A tryptophan lies among the aromatic and aliphatic side chains of this binding site, with an arginine and a glutamate offering charged partners nearby. The target is an antitoxin Xre/MbcA/ParS-like toxin-binding domain-containing protein from Thioclava, possibly a single domain of it, and the binder is a 70-residue minibinder. Nothing here is measured in a lab: structures and outcomes alike are computed predictions.

Target sequence: MRDDRIDLGLVAAKLGTSEEDIAKAAGLDRDALAPSEDAGRASTPRRLHEMLEILDRVVPRFGTPSAAYAWYRAEPLPGFSGSTPMQLVLQGRAAEVIDYIDAVDAGVYS

Starting binder: SDLIERLIEAFERLFETGEAARLSEREFKALGRRGADELAREYGEKSMERQRFLFYLYAFKKRFLALKAQ

Predicted starting complex, target first:
Amino acid sequence: MRDDRIDLGLVAAKLGTSEEDIAKAAGLDRDALAPSEDAGRASTPRRLHEMLEILDRVVPRFGTPSAAYAWYRAEPLPGFSGSTPMQLVLQGRAAEVIDYIDAVDAGVYS
Amino acid sequence: SDLIERLIEAFERLFETGEAARLSEREFKALGRRGADELAREYGEKSMERQRFLFYLYAFKKRFLALKAQ
């Protein structure tokens, strides 16, 4: 489980935002933001991993991580009743977002 | 309003008016390419506008294919 921890400071810097904003976007409680010596907390929040996976997939489309994050946070995904990628991930539907992105990538203009 | 909203609305009208049923898959794809190219020319290939349109175009393509399968 070596790779379960994510440095929120590095993520926030890359996305052009604050650690608090990232935690809110990923559904983390505020105790997950505090530096913790408790290695027994085995869960890096699943929603944070899912968010980063989605962002990594769309960065090439938008050119920068901050633009990808703006899309993730603010732009409704078509066919999901006005829900943004962030809202869908927080509802446990990250797989549907990833499938949509992969389908768009595979079927562009087709 | 702006170009992307007009393109999205034009595609929605294809389904609302019944015109989509008269298009071939090739014709539908050509319309999508034309819209994406207009946005690239106006805003750039990596613009929020063009990339948003590509996500909408995929939804329209799914709707078009479902219509043709009826």

The binder docks mainly through helix 3. Its M48 and F55 meet that tryptophan, target W71, its Q51 hydrogen-bonds to target R61, and its R52 pairs with target E75. Edits always refer to the binder, and each design is made from and compared with the parent, the best design so far.

The first design carries R50Y, replacing a helix 3 arginine that only grazes target Y109. It ranks better and becomes the parent. The tyrosine finds no steady partner, but binder K46 now rests against target F62, so the benefit may be indirect.

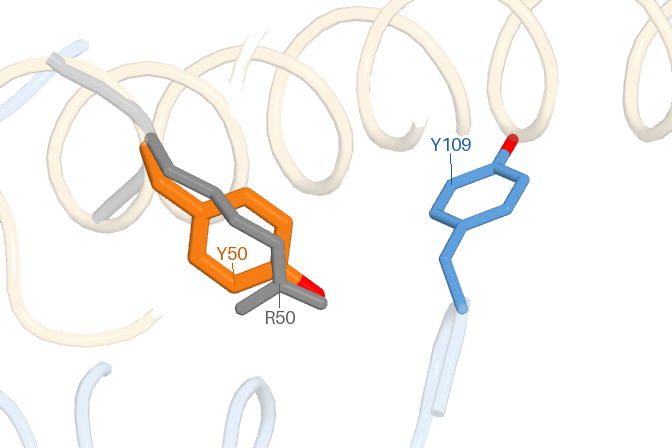
R50Y near target Y109, with the old side chain gray, the new one orange and target residues blue. Each close-up shows one of several predicted models, with close polar atoms joined by dashes; the text follows the consensus of the predictions, so the two can differ.

F55Y adds a hydroxyl to the helix 3 ring surrounded by target R61, W71, L77, P78, Y100, I101 and V104. The design ranks far worse, and the binder cannot be placed confidently. This largely nonpolar pocket probably lacks the room or the hydrogen-bond partner that a buried hydroxyl needs.

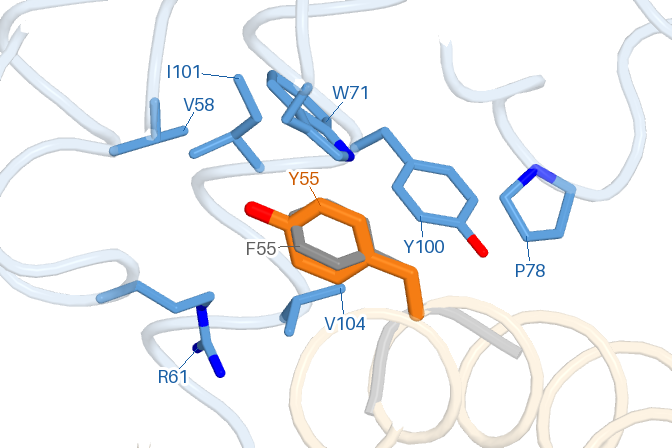
F55Y among target R61, W71, Y100, I101 and V104.

F55L puts a smaller, branched side chain into the same pocket. This also ranks far worse, with no reliable docking. Hydrophobicity alone seems insufficient, perhaps because leucine cannot fill the space of a flat ring.

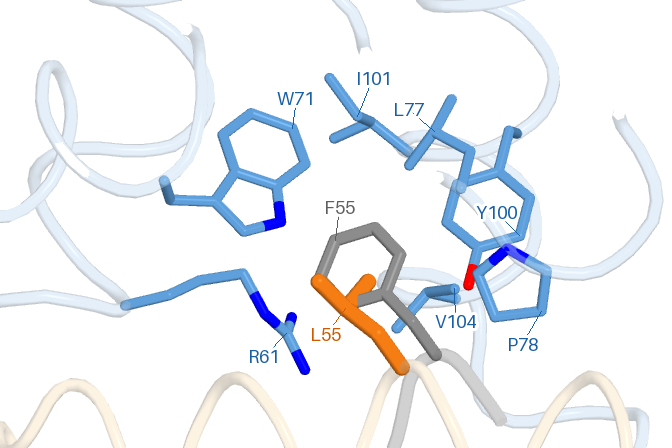
F55L among target W71, L77, P78, Y100 and V104.

The next design combines F28G, Y56R and A59N. Binder F28, in helix 2, has no steady target contact; in helix 3, Y56 lies against target P78 and A59 brushes target P78 and Y100. The combination ranks far worse and its placement is uncertain. Glycine might destabilize helix 2, or asparagine crowd the interface, but the effects cannot be separated.

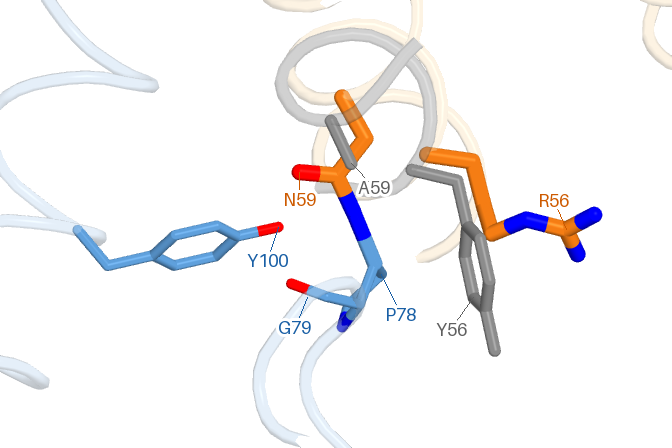
A59N and Y56R beside target P78, G79 and Y100.

M48A, Q51M and L57F all fall in helix 3. M48 covers target F62, A70 and W71, Q51 hydrogen-bonds to target R61 and touches F62, and L57 has no steady partner. Together they rank worse, with no dependable binding mode. A shorter residue 48 and the missing amide at 51 are both plausible causes.

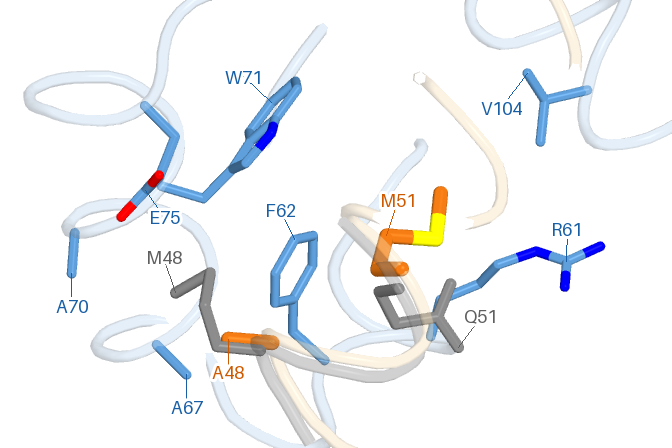
Q51M and M48A with target R61, F62, A70 and W71.

Y56R now appears alone, replacing the tyrosine that lies against target P78. It ranks better and is carried forward. Arginine leans on the same proline, so the contacts do not explain the gain. The earlier loss with this edit therefore probably involved F28G, A59N or both.

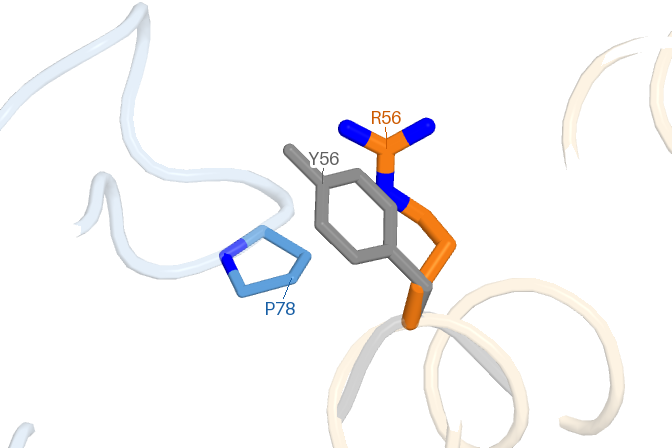
Y56R beside target P78.

K46D, Q51S and L57I come together. K46, in the loop before helix 3, hydrogen-bonds to the backbone of target P60 and touches F62; Q51 holds target R61, and L57 makes no steady contact. The result ranks far worse, without a trustworthy pose. Aspartate and serine may be too short to preserve these hydrogen bonds, though neither edit is isolated.

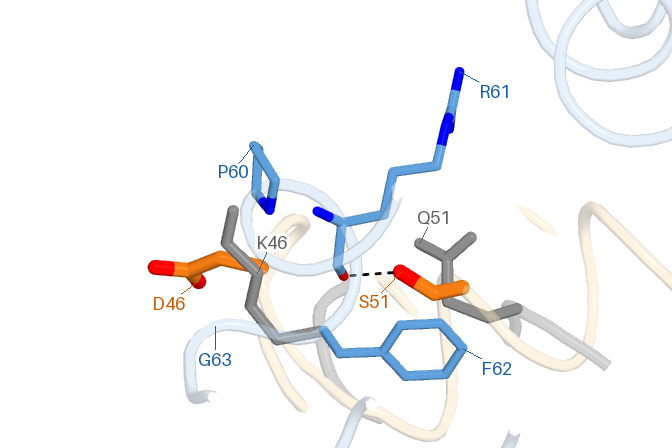
Q51S and K46D with target P60, R61, F62 and G63.

R63E reverses a helix 3 charge that has no steady contact with the target. The design ranks better and takes over as parent. Glutamate makes no lasting contact either, so any explanation, such as a better charge balance within the binder, is conjecture.

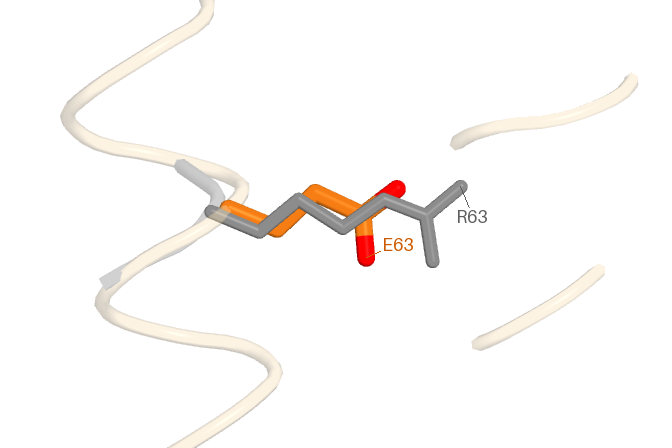
R63E, with no target residue close enough to draw.

F55L returns on this parent, where the phenylalanine still sits between target W71, Y100 and their neighbours. Once more it ranks far worse and docking is uncertain. The edits gained since apparently cannot compensate for losing the ring.

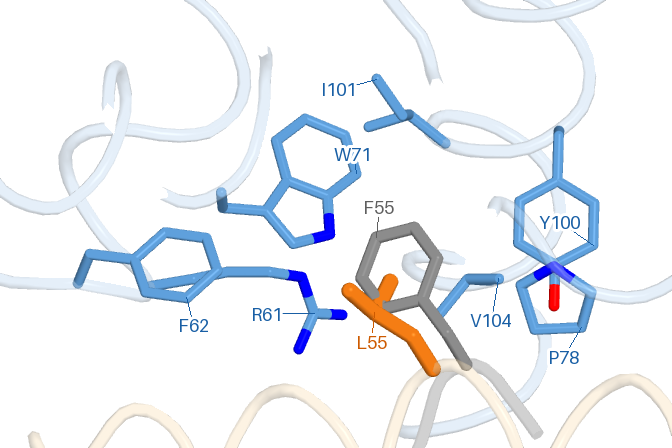
F55L among target F62, W71, P78, Y100 and V104.

K46G removes the loop lysine, which bonds to the target P60 backbone and now lies along target R61, F62 and G63. This single edit ranks far worse. Glycine only skims R61 and F62, and the hydrogen bond is gone. Lysine's reach likely fastens this edge of the interface, and glycine may also loosen the loop.

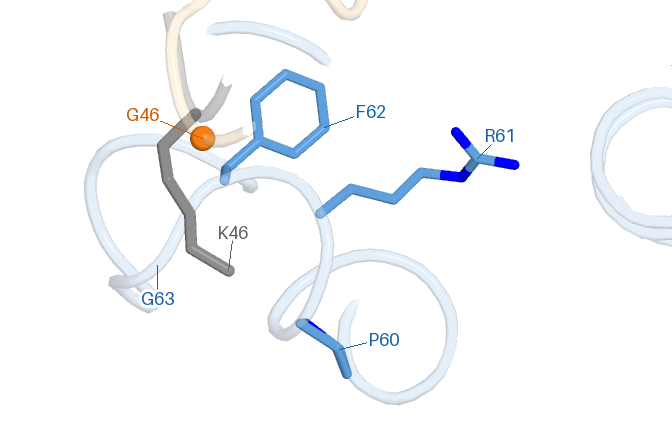
K46G beside target P60, R61, F62 and G63.

M48W, L57A and K61F span helix 3. M48 contacts target F62, A70, W71 and E75, L57 grazes target V108, and K61 hydrogen-bonds to the backbone of target G107. The design ranks far worse. Tryptophan loses target F62, and the new phenylalanine trades the hydrogen bond for contact with target V108. These losses may outweigh the gains: binder A57 meets target Y109, and binder A59 forms a backbone hydrogen bond to target Y100.

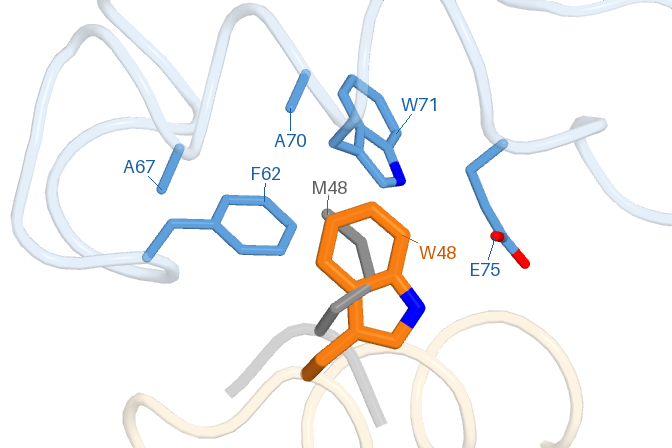
M48W with target F62, A70, W71 and E75.

D2S, I4V and G35A alter the N-terminal loop, helix 1 and helix 2, at positions with no steady target contact. This design ranks better, and all three edits pass into the parent. The new residues also stay off the target. Alanine favors a helix more than glycine does and might steady the fold, but no single edit can be credited.

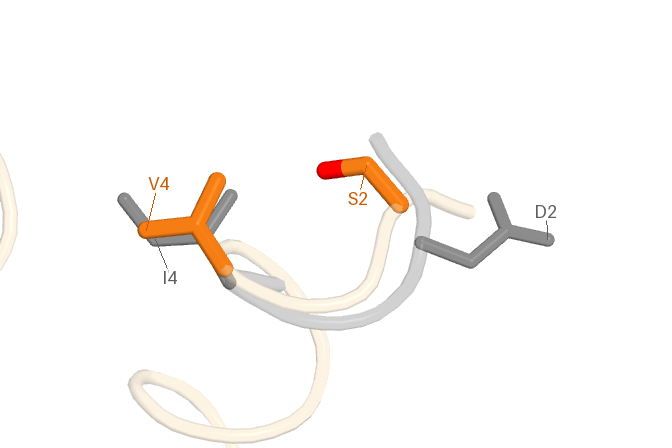
D2S and I4V, with no target residue close enough to draw.

E45D, K46S and F55Y change both loop and helix. E45 brushes target R61, K46 bonds to the target P60 backbone, and F55 fills its pocket. The trio ranks far worse, leaving no convincing pose. That agrees with the earlier losses from F55Y alone and from removing the lysine; the effect of E45D is unknown.

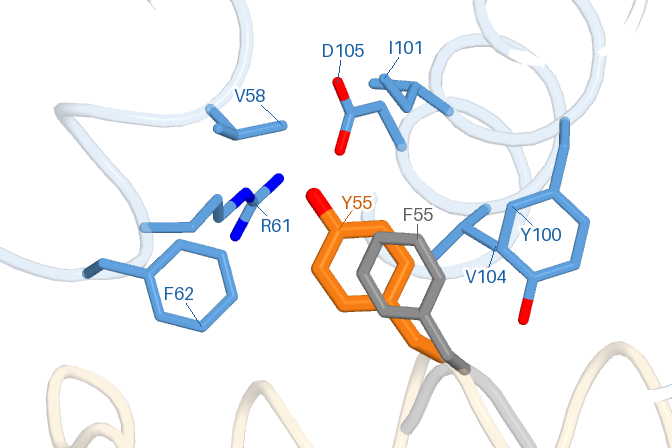
F55Y among target R61, F62, Y100, I101 and V104.

M48N, Q51D and L54G replace the methionine on target W71, the glutamine bonded to target R61, and a helix 3 leucine lightly touching target R61, V104 and V108. This ranks far worse, and no reliable complex emerges. Lost nonpolar surface, a lost amide and a glycine within the helix could each contribute.

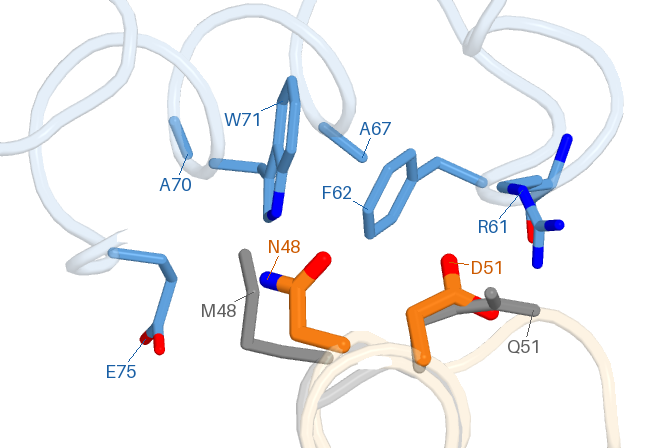
M48N and Q51D laid onto the parent's pose, with target R61, F62, W71 and E75.

M48Y, R56W and A59I add bulk where M48 meets target F62 and W71, R56 leans on target P78, and A59 skims target P78 and Y100. The design ranks far worse and cannot be docked with confidence. Crowding along the binding face is a reasonable guess.

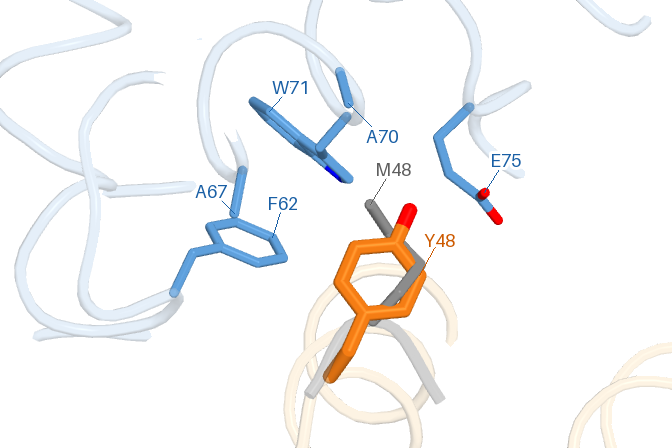
M48Y with target F62, A70, W71 and E75.

L54D changes only the leucine that grazes target R61, V104 and V108. It ranks far worse, with no settled placement. Even a light contact can leave a side chain partly shielded from water, which may make a charge costly here; aspartate is also a poor helix former.

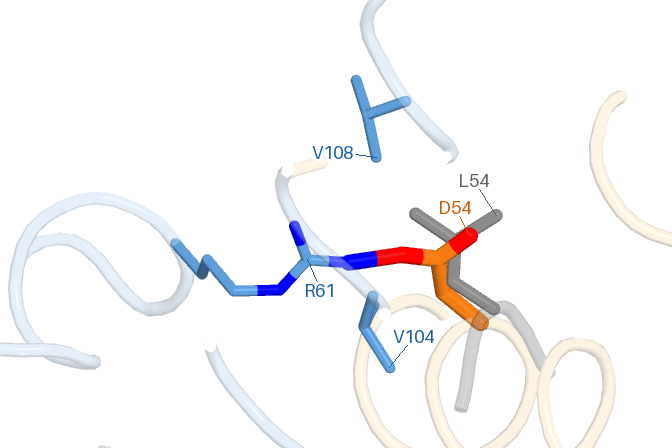
L54D near target R61, V104 and V108.

Q51W replaces the glutamine that hydrogen-bonds to target R61 and rests on R61 and F62. The design ranks far worse. Tryptophan touches both and bonds to the R61 backbone, while binder R52 gains packing against target E75. However, binder K46 loses its hold on target P60, R61 and F62, suggesting that the large ring displaces the neighbouring loop.

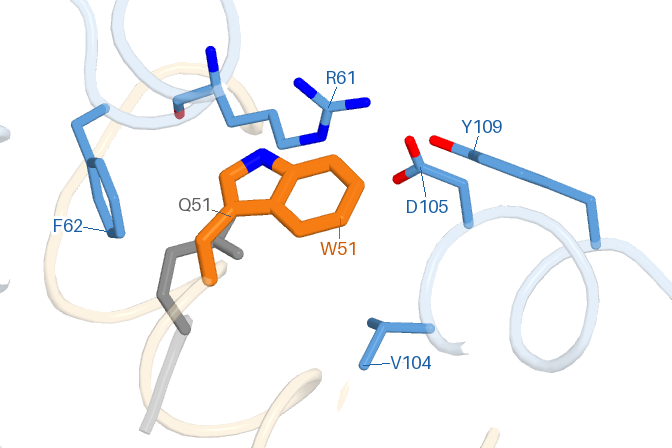
Q51W with target R61, F62, V104 and Y109.

M48L exchanges the methionine spread over target F62, A70, W71 and E75 for a branched residue of similar size. It too ranks far worse. Leucine keeps only W71 and E75, and binder K46 slips off target R61. Methionine's flexible, unbranched chain probably follows this surface more closely.

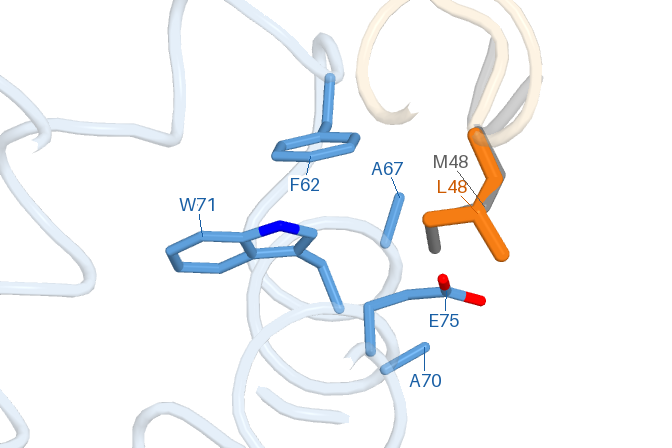
M48L with target F62, A70, W71 and E75.

The best design overall carries D2S, I4V, G35A, R50Y, Y56R and R63E. It ranks far better than the start, and its interface is predicted with confidence.

Final binder: SSLVERLIEAFERLFETGEAARLSEREFKALGRRAADELAREYGEKSMEYQRFLFRLYAFKKEFLALKAQ

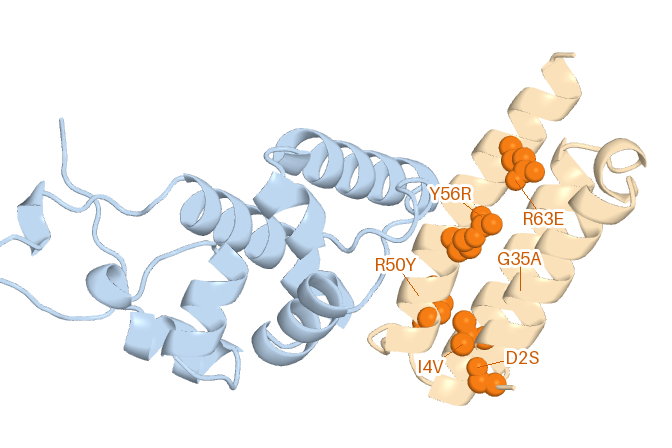
The final complex, with the target pale blue, the binder pale orange and side chains that differ from the start as orange spheres.

The predictions favor an interface carried by binder helix 3 and the loop before it. They call for phenylalanine at 55 in the pocket lined by target W71 and Y100, flexible methionine at 48 across target F62 and W71, glutamine at 51 bonding to target R61, and lysine at 46 reaching the target P60 backbone. At 56, arginine is preferred to tyrosine against target P78. Binder R52 forms a salt bridge with target E75, and binder Y58 covers target Y100, A103 and V104, though neither is tested by an edit.

The predictions disfavor tyrosine or leucine at 55, leucine at 48, tryptophan at 51, glycine at 46 and aspartate at 54. They favor keeping the central side chains intact, even against conservative substitutions, and seeking gains at the rim and away from the interface.